# A nanobody against Hanseniaspora LSm3, edit by edit

The starting design is a 113-residue nanobody (VHH), modelled against a mostly β-stranded surface of the U6 snRNA-associated Sm-like protein LSm3 from Hanseniaspora. Nothing here comes from a binding experiment: structures and effects alike are computed predictions.

Target sequence: MSNNHTLDKKKNDLVPLDTLRLNLDMPVTVKLRDCRELRGTLQAFDNHCNLVLSDCVETVFKINDETDKIEILESNESEMLVVRGDNVLLLTT

Starting nanobody: DVQLQASGGGSVQAGGSLRLSCVASQNISSFTVIGWYRQVPGSQRERVALIFNGAINYAGSVEGRFTISRDNAKNSIYLQMNNLKPEDSAVYYCRAIDSNDYWGQGTQVTVSS

A model of the two together, with the target as the first chain:
Amino acid sequence: MSNNHTLDKKKNDLVPLDTLRLNLDMPVTVKLRDCRELRGTLQAFDNHCNLVLSDCVETVFKINDETDKIEILESNESEMLVVRGDNVLLLTT
Amino acid sequence: DVQLQASGGGSVQAGGSLRLSCVASQNISSFTVIGWYRQVPGSQRERVALIFNGAINYAGSVEGRFTISRDNAKNSIYLQMNNLKPEDSAVYYCRAIDSNDYWGQGTQVTVSS
């Protein structure tokens, strides 16, 4: 809940964009909604928090149906990935 | 296959200005990411400025001094470099990304104190 103004709130929240700006050129880990994790360097972002990552390692997880443990299904490398902001659960550094 | 032709490099004294140009062989509005990187011998290429979905992302070391722009009609992107410092000396590469990742051949910028 953001109540700084009762009149007119900007569509983009400067706090999330400032956080992304502080992490430009930094290694980041991005957890995605579809059981994937990306580790790469933050190269760019836009006003919708879509991301551009470079030198990425993508890890795909699955849950083992018999043990309920998380297993690594595969690991992929990419020089550059564009990540949709609506697929991002969490970004950590 | 996309071709990127960079130009505009040269030698200047510290405090000077240069304008780099990069002409693409196809419509630049089709690229998700376009911009400039630079490389000093012995180091990795580093981001200078990118345009991503209309948003501009500068490296902190150049913000306020460099301005990236584009001209879709000329299939060109530009980097206006003001108040140049010796640490800006590098080969500058333009880059364009859609489903593929394309690099220009580079143009040397040398800033003397």
């Amino acid at each position: 809940m953001s109540n700084n103004h009762t009149l007119d709130k900007k569509k983009n929240d400067l706090v999330p964009l400032d956080t992304l700006r502080l992490n430009l050129d930094m290694p980041v880990t991005v957890k995605l909604r579809d059981c994937r994790e990306l580790r790469g360097t933050l190269q760019a972002f836009d006003n919708h928090c879509n991301l551009v990552l470079s030198d990425c390692v993508e890890t795909v997880f699955k849950i083992n149906d018999e043990t309920d443990k998380i297993e690594i299904l595969e690991s992929n490398e990419s020089e550059m990935l564009v990540v949709r902001g609506d697929n991002v659960l969490l970004l950590t550094t | 296959d996309v071709q990127l032709q960079a130009s505009g490099g040269g030698s200047v004294q510290a405090g000077g200005s240069l304008r780099l140009s990069c002409v693409a062989s196809q419509n630049i509005s089709s690229f998700t990411v376009i911009g400039w990187y630079r490389q000093v011998p012995g180091s990795q290429r580093e981001r200078v400025a990118l345009i991503f979905n209309g948003a501009i992302n500068y490296a902190g070391s150049v913000e306020g001094r460099f301005t990236i722009s584009r001209d879709n009609a000329k299939n060109s992107i530009y980097l206006q470099m003001n108040n140049l410092k010796p640490e800006d000396s590098a080969v500058y590469y333009c880059r364009a990304i859609d489903s593929n990742d394309y690099w220009g051949q580079g143009t040397q910028v040398t800033v003397s104190s």

Numbering runs sequentially along each chain, not by an antibody scheme. In CDR2, the nanobody's F52 lies against target residues A44, F45, D46, N50, L51, V52 and V82. Nearby, its N53 and A55 meet target D46, and its N57 reaches target A44 and F45. Framework R47 forms a salt bridge with target D25 and a hydrogen bond to the backbone of target Q43.

T32 in CDR1 touches target V82. In CDR3, R95 and I97 rest on target M80, and D101 sits near target E79. Each mutant is compared with the reference, meaning the best design so far.

## CDR2 and CDR3 along the target's strands

F52Y is predicted to weaken binding sharply. The phenylalanine fits against the target's A44 to D46 stretch, N50 to V52, and V82, whereas the tyrosine mutant cannot be placed with confidence. Tyrosine adds only a hydroxyl, so the site may lack room or a hydrogen-bond partner for it. The starting design remains the reference.

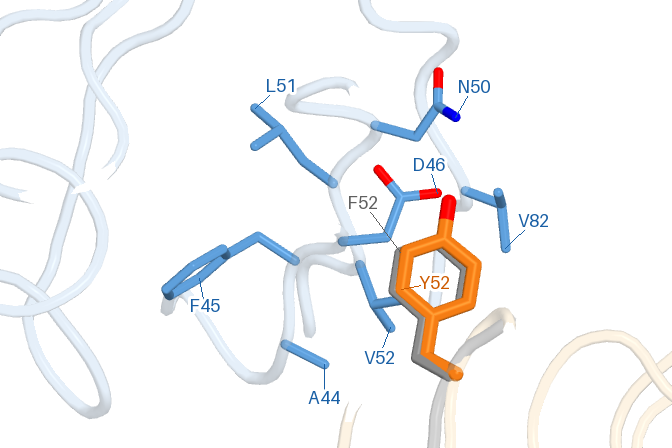
F52Y beside target A44, F45, D46 and V52, with the old side chain in gray, the new one in orange and target residues in blue. These views use one predicted model apiece and draw its polar contacts as dashes; the text follows the consensus of the predictions, so the two can differ.

With N57D, the predicted effect is negative. The asparagine touches target A44 and hydrogen bonds to the backbone of F45, but the aspartate mutant has no reliable pose. Aspartate keeps the shape while trading a hydrogen-bond donor for a negative charge, which may suit that backbone poorly.

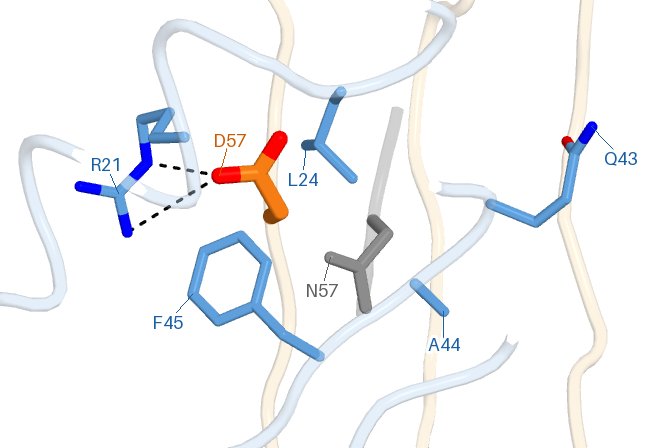
N57D near target L24, Q43, A44 and F45.

Predicted binding is stronger with I97V, in CDR3. Both isoleucine and valine rest on target M80, so the contacts do not explain the gain. This mutant becomes the reference.

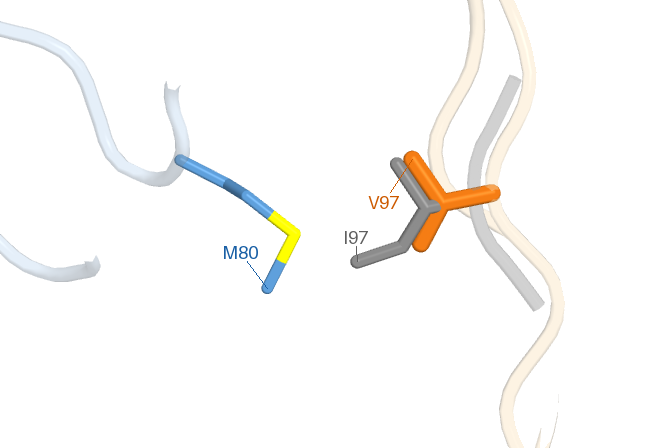
I97V next to target M80.

Back in CDR2, N53Y has a strongly negative predicted effect. The asparagine sits against target D46 and hydrogen bonds to it, while tyrosine leaves the placement of the nanobody uncertain. A bulky ring is probably a poor substitute for a compact amide beside that carboxylate.

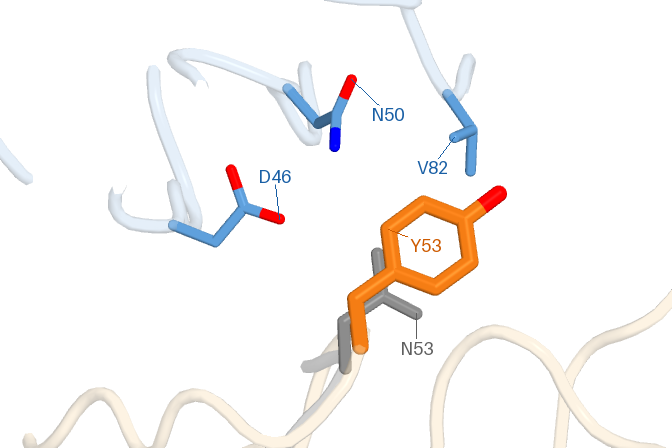
N53Y with target D46, N50 and V82.

The CDR3 pair V97W and D101S is predicted to strengthen binding greatly. Where valine meets only target M80, tryptophan covers both M80 and V82. Serine merely grazes target E79, removing a negative charge that stood close to another, and the nanobody's R95 gains a salt bridge with E79.

Broader hydrophobic cover and less repulsion are both plausible causes, but neither edit is tested alone. Both go into the new reference.

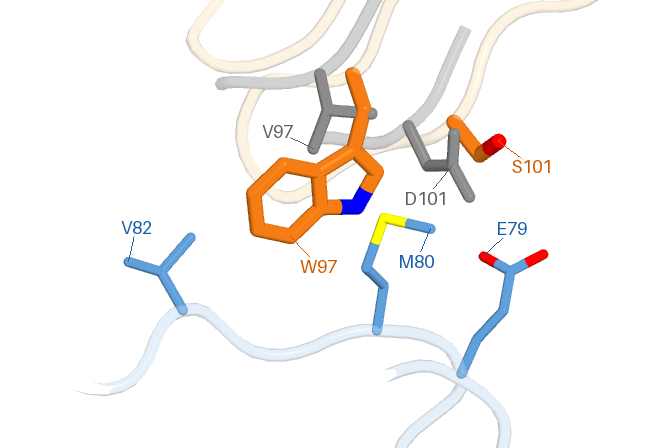
V97W and D101S facing target E79, M80 and V82.

## CDR2 and the surface around Q43

L50K makes predicted binding much weaker. In the reference, this CDR2 leucine leans on target Q43. Lysine keeps that contact, hydrogen bonds to Q43 and its backbone, and forms a salt bridge with target D25.

However, the pose shifts. The nanobody's R47 loses its packing and backbone hydrogen bond at Q43, and its F52 leaves target L51. Fresh contacts from R47 to target D25, N57 to target F45 and W97 to target Q43 apparently do not compensate. Attractive new bonds can come at the expense of the existing fit.

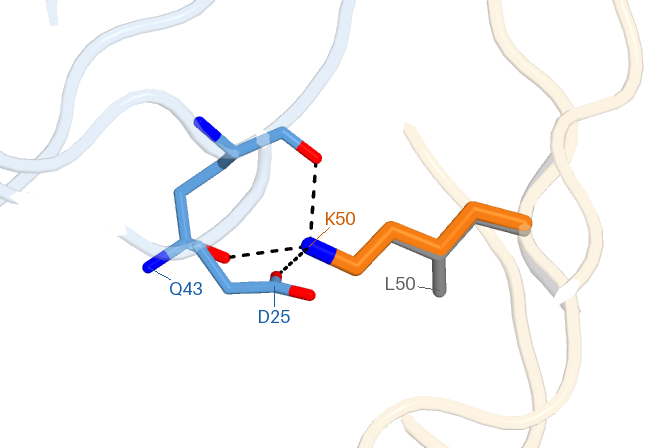
L50K with target D25 and Q43, the old binder laid onto the new pose.

For F52S, the predicted effect is heavily negative. Serine only brushes target V52, giving up the ring's broad contact, and the neighboring N53 stops packing against target D46. In CDR1, T32 picks up target V82 and V33 picks up M80, but these seem a poor replacement for the aromatic surface.

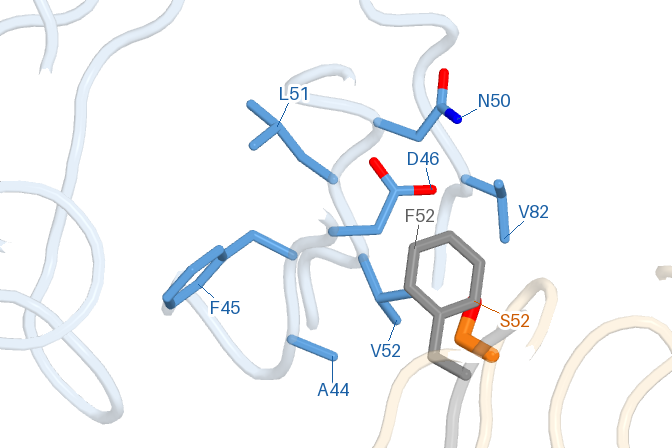
F52S against target A44 to D46, N50 to V52, and V82.

N57R is predicted to weaken binding substantially. Arginine still touches target A44, reaches L24 and forms a salt bridge with D25, but the hydrogen bond to the F45 backbone is gone. The nanobody's Y37 loses its hydrogen bond to target Q43, and its V33 comes off target V52. R47 trades its bond to the Q43 backbone for one to the side chain, while W97 gains target L81.

As with aspartate, the likely lesson is that this spot suits a short, neutral amide.

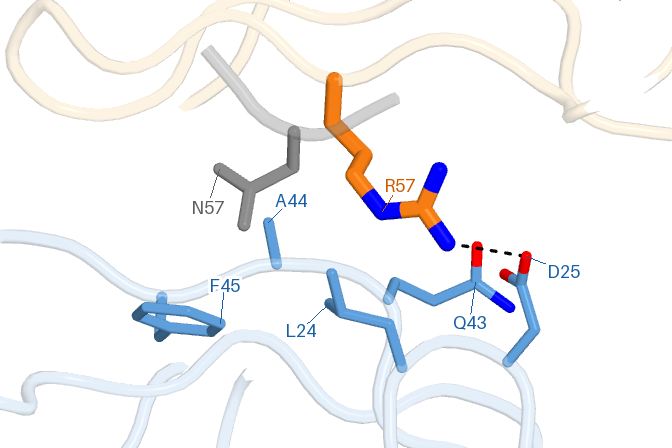
N57R among target L24, D25, Q43, A44 and F45.

Combining L50F with N57K gives far weaker predicted binding. The edits replace the leucine on target Q43 and the asparagine on A44 and F45 with larger residues, and no dependable pose emerges. Crowding is possible, though the loss cannot be assigned to either edit.

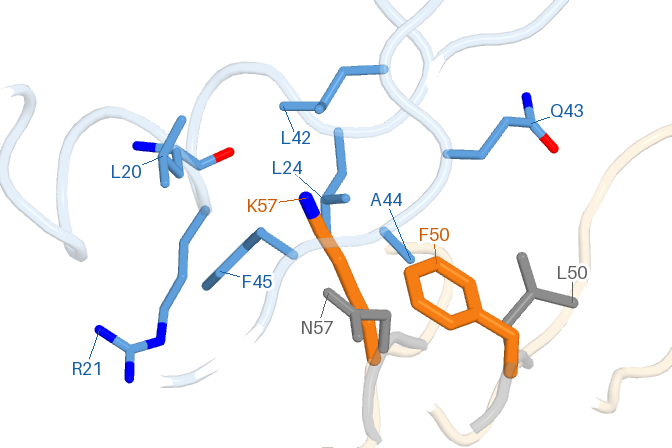
L50F and N57K near target L24, Q43, A44 and F45, the mutant laid onto the earlier design's pose.

## CDR2 and CDR3 near D25 and E79

F52Y together with R95T has a large negative predicted effect. In the reference, R95 pairs with target E79 and lies along M80, while F52 covers the strands. The model cannot settle on a placement for the double mutant. F52Y alone did similar damage earlier, so this says little about threonine.

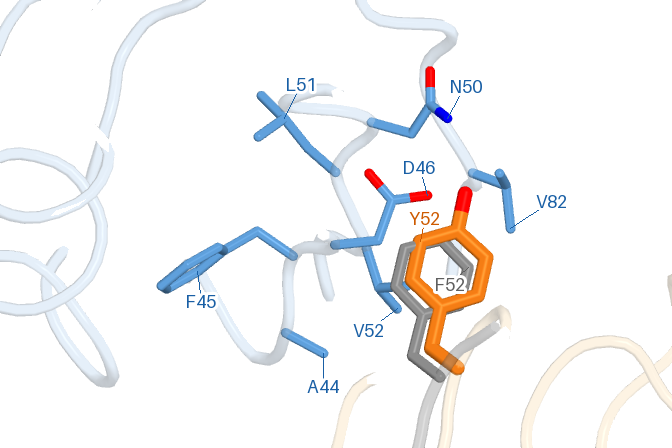
The F52Y edit with target A44, F45, D46, V52 and V82.

A59R, in CDR2, is predicted to strengthen binding. Alanine hardly reaches target D25, but arginine is long enough to form a salt bridge with it. Unlike L50K and N57R, which also reach D25, this edit gives up no established contact, which probably explains why the charge pays off here. R59 joins the reference.

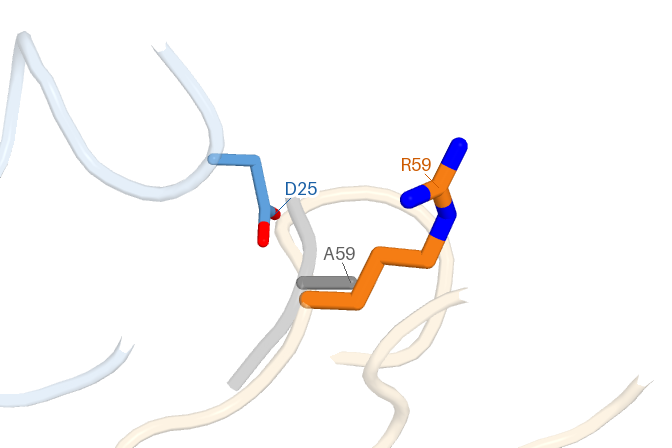
A59R beside target D25.

Predicted binding is weaker with R95N. Arginine offers a positive tip to target E79 and a long aliphatic stem to M80, whereas asparagine keeps no lasting contact with the target. The hydrogen bond from the nanobody's Y37 to target Q43 also disappears.

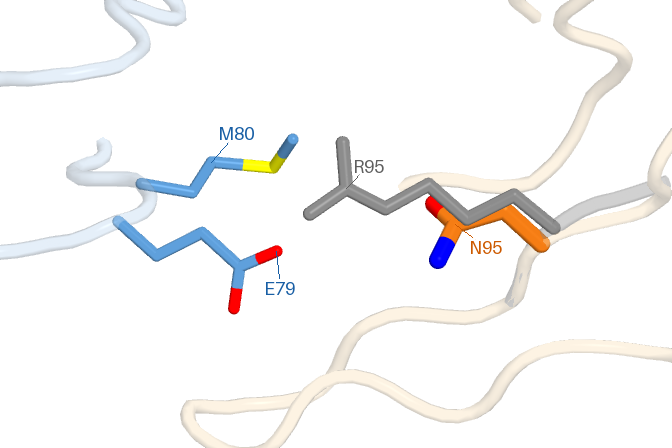
R95N with target E79 and M80.

The predicted effect of N57E is strongly negative. Glutamate touches target L24 and A44 but, like arginine, lacks the hydrogen bond to the F45 backbone. Since both charges fare badly here, losing the asparagine's particular fit looks more important than the sign of the charge.

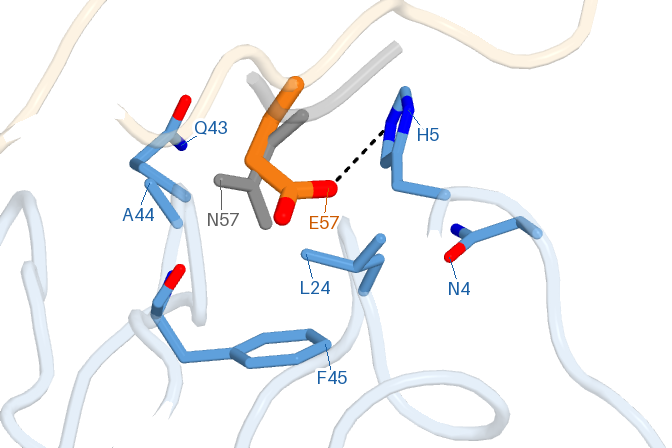
N57E near target L24, Q43, A44 and F45.

R95V is predicted to weaken binding. Valine is hydrophobic, yet it holds on to neither target M80 nor E79. Taken with R95N, this suggests that the position needs arginine's reach, and probably its charge as well.

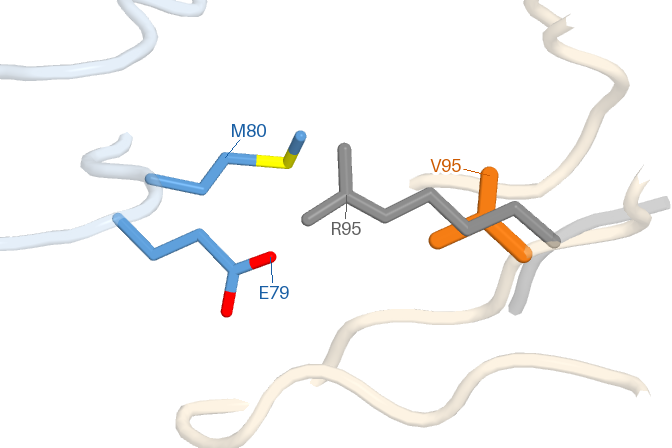
R95V with target E79 and M80.

## CDR2 and the patch around D46

Pairing F52S with R59H leaves predicted binding much weaker. Serine makes only glancing contact with target V52, and histidine, shorter than arginine and mostly uncharged, no longer forms the salt bridge with D25. The nanobody's N53 loses both its hydrogen bond and its packing at target D46, while V33 gains target M80. F52S was already costly alone, so the share due to R59H is unclear.

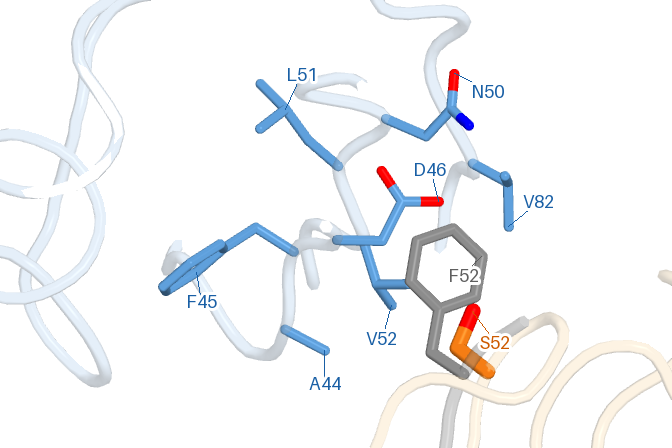
The F52S edit with target A44, F45, D46, V52 and V82.

F52S on its own, now with R59 in place, again has a large negative predicted effect. Serine just skims target A44 and V52. As before, V33 meets target M80 and N53 stops packing on D46. The added salt bridge at D25 evidently cannot make up for the missing ring.

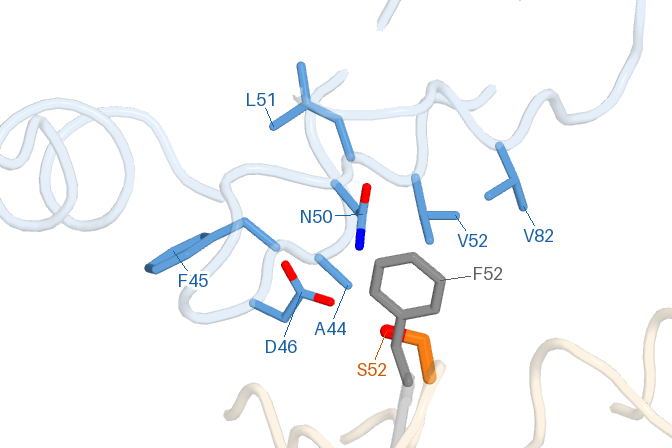
F52S beside target A44, V52 and their neighbors.

With F52N, predicted binding is far weaker. Of the surface that phenylalanine covers, asparagine retains only target V52, and the nanobody's N53 lets go of target D46. Together with the serine mutants, this suggests that the ring both fills its own site and helps position its neighbor.

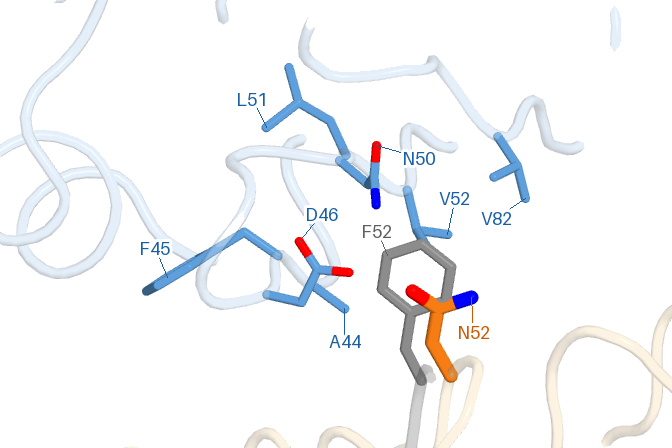
F52N against target A44 to D46, N50 to V52, and V82.

## What this surface of LSm3 wants

The best design overall is the reference reached with A59R. Relative to the start it carries A59R, I97W (by way of valine) and D101S. Its predicted binding is much stronger, and its interface is modelled with confidence.

Final nanobody: DVQLQASGGGSVQAGGSLRLSCVASQNISSFTVIGWYRQVPGSQRERVALIFNGAINYRGSVEGRFTISRDNAKNSIYLQMNNLKPEDSAVYYCRAWDSNSYWGQGTQVTVSS

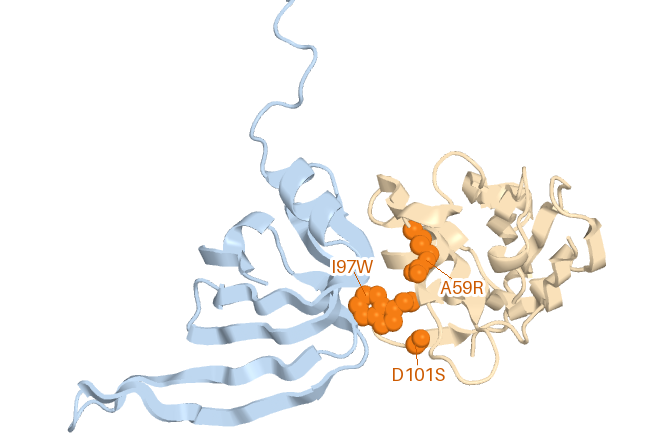
The final complex, with the target in pale blue, the nanobody in pale orange and the side chains that differ from the start as orange spheres.

The predictions favor a CDR2 built around phenylalanine at 52, lying across the target strands that carry A44 to D46, N50 to V52, and V82. They favor compact asparagines on either side, at 53 for target D46 and at 57 for the backbone of target F45. Leucine at 50 rests on target Q43, which also takes hydrogen bonds from the nanobody's Y37 and R47, two framework positions that no mutant tests.

Around that core, the predictions favor arginines that reach the target's acids: R59 alongside R47 for D25, and R95 for E79. They also favor tryptophan at 97, over target M80 and V82, combined with a neutral serine at 101 near E79.

The edits to avoid, by these predictions, are tyrosine or a small polar residue at 52, a bulky ring at 53, charged residues at 57, lysine at 50 and short side chains at 95. A new salt bridge appears to help when it leaves the existing fit intact.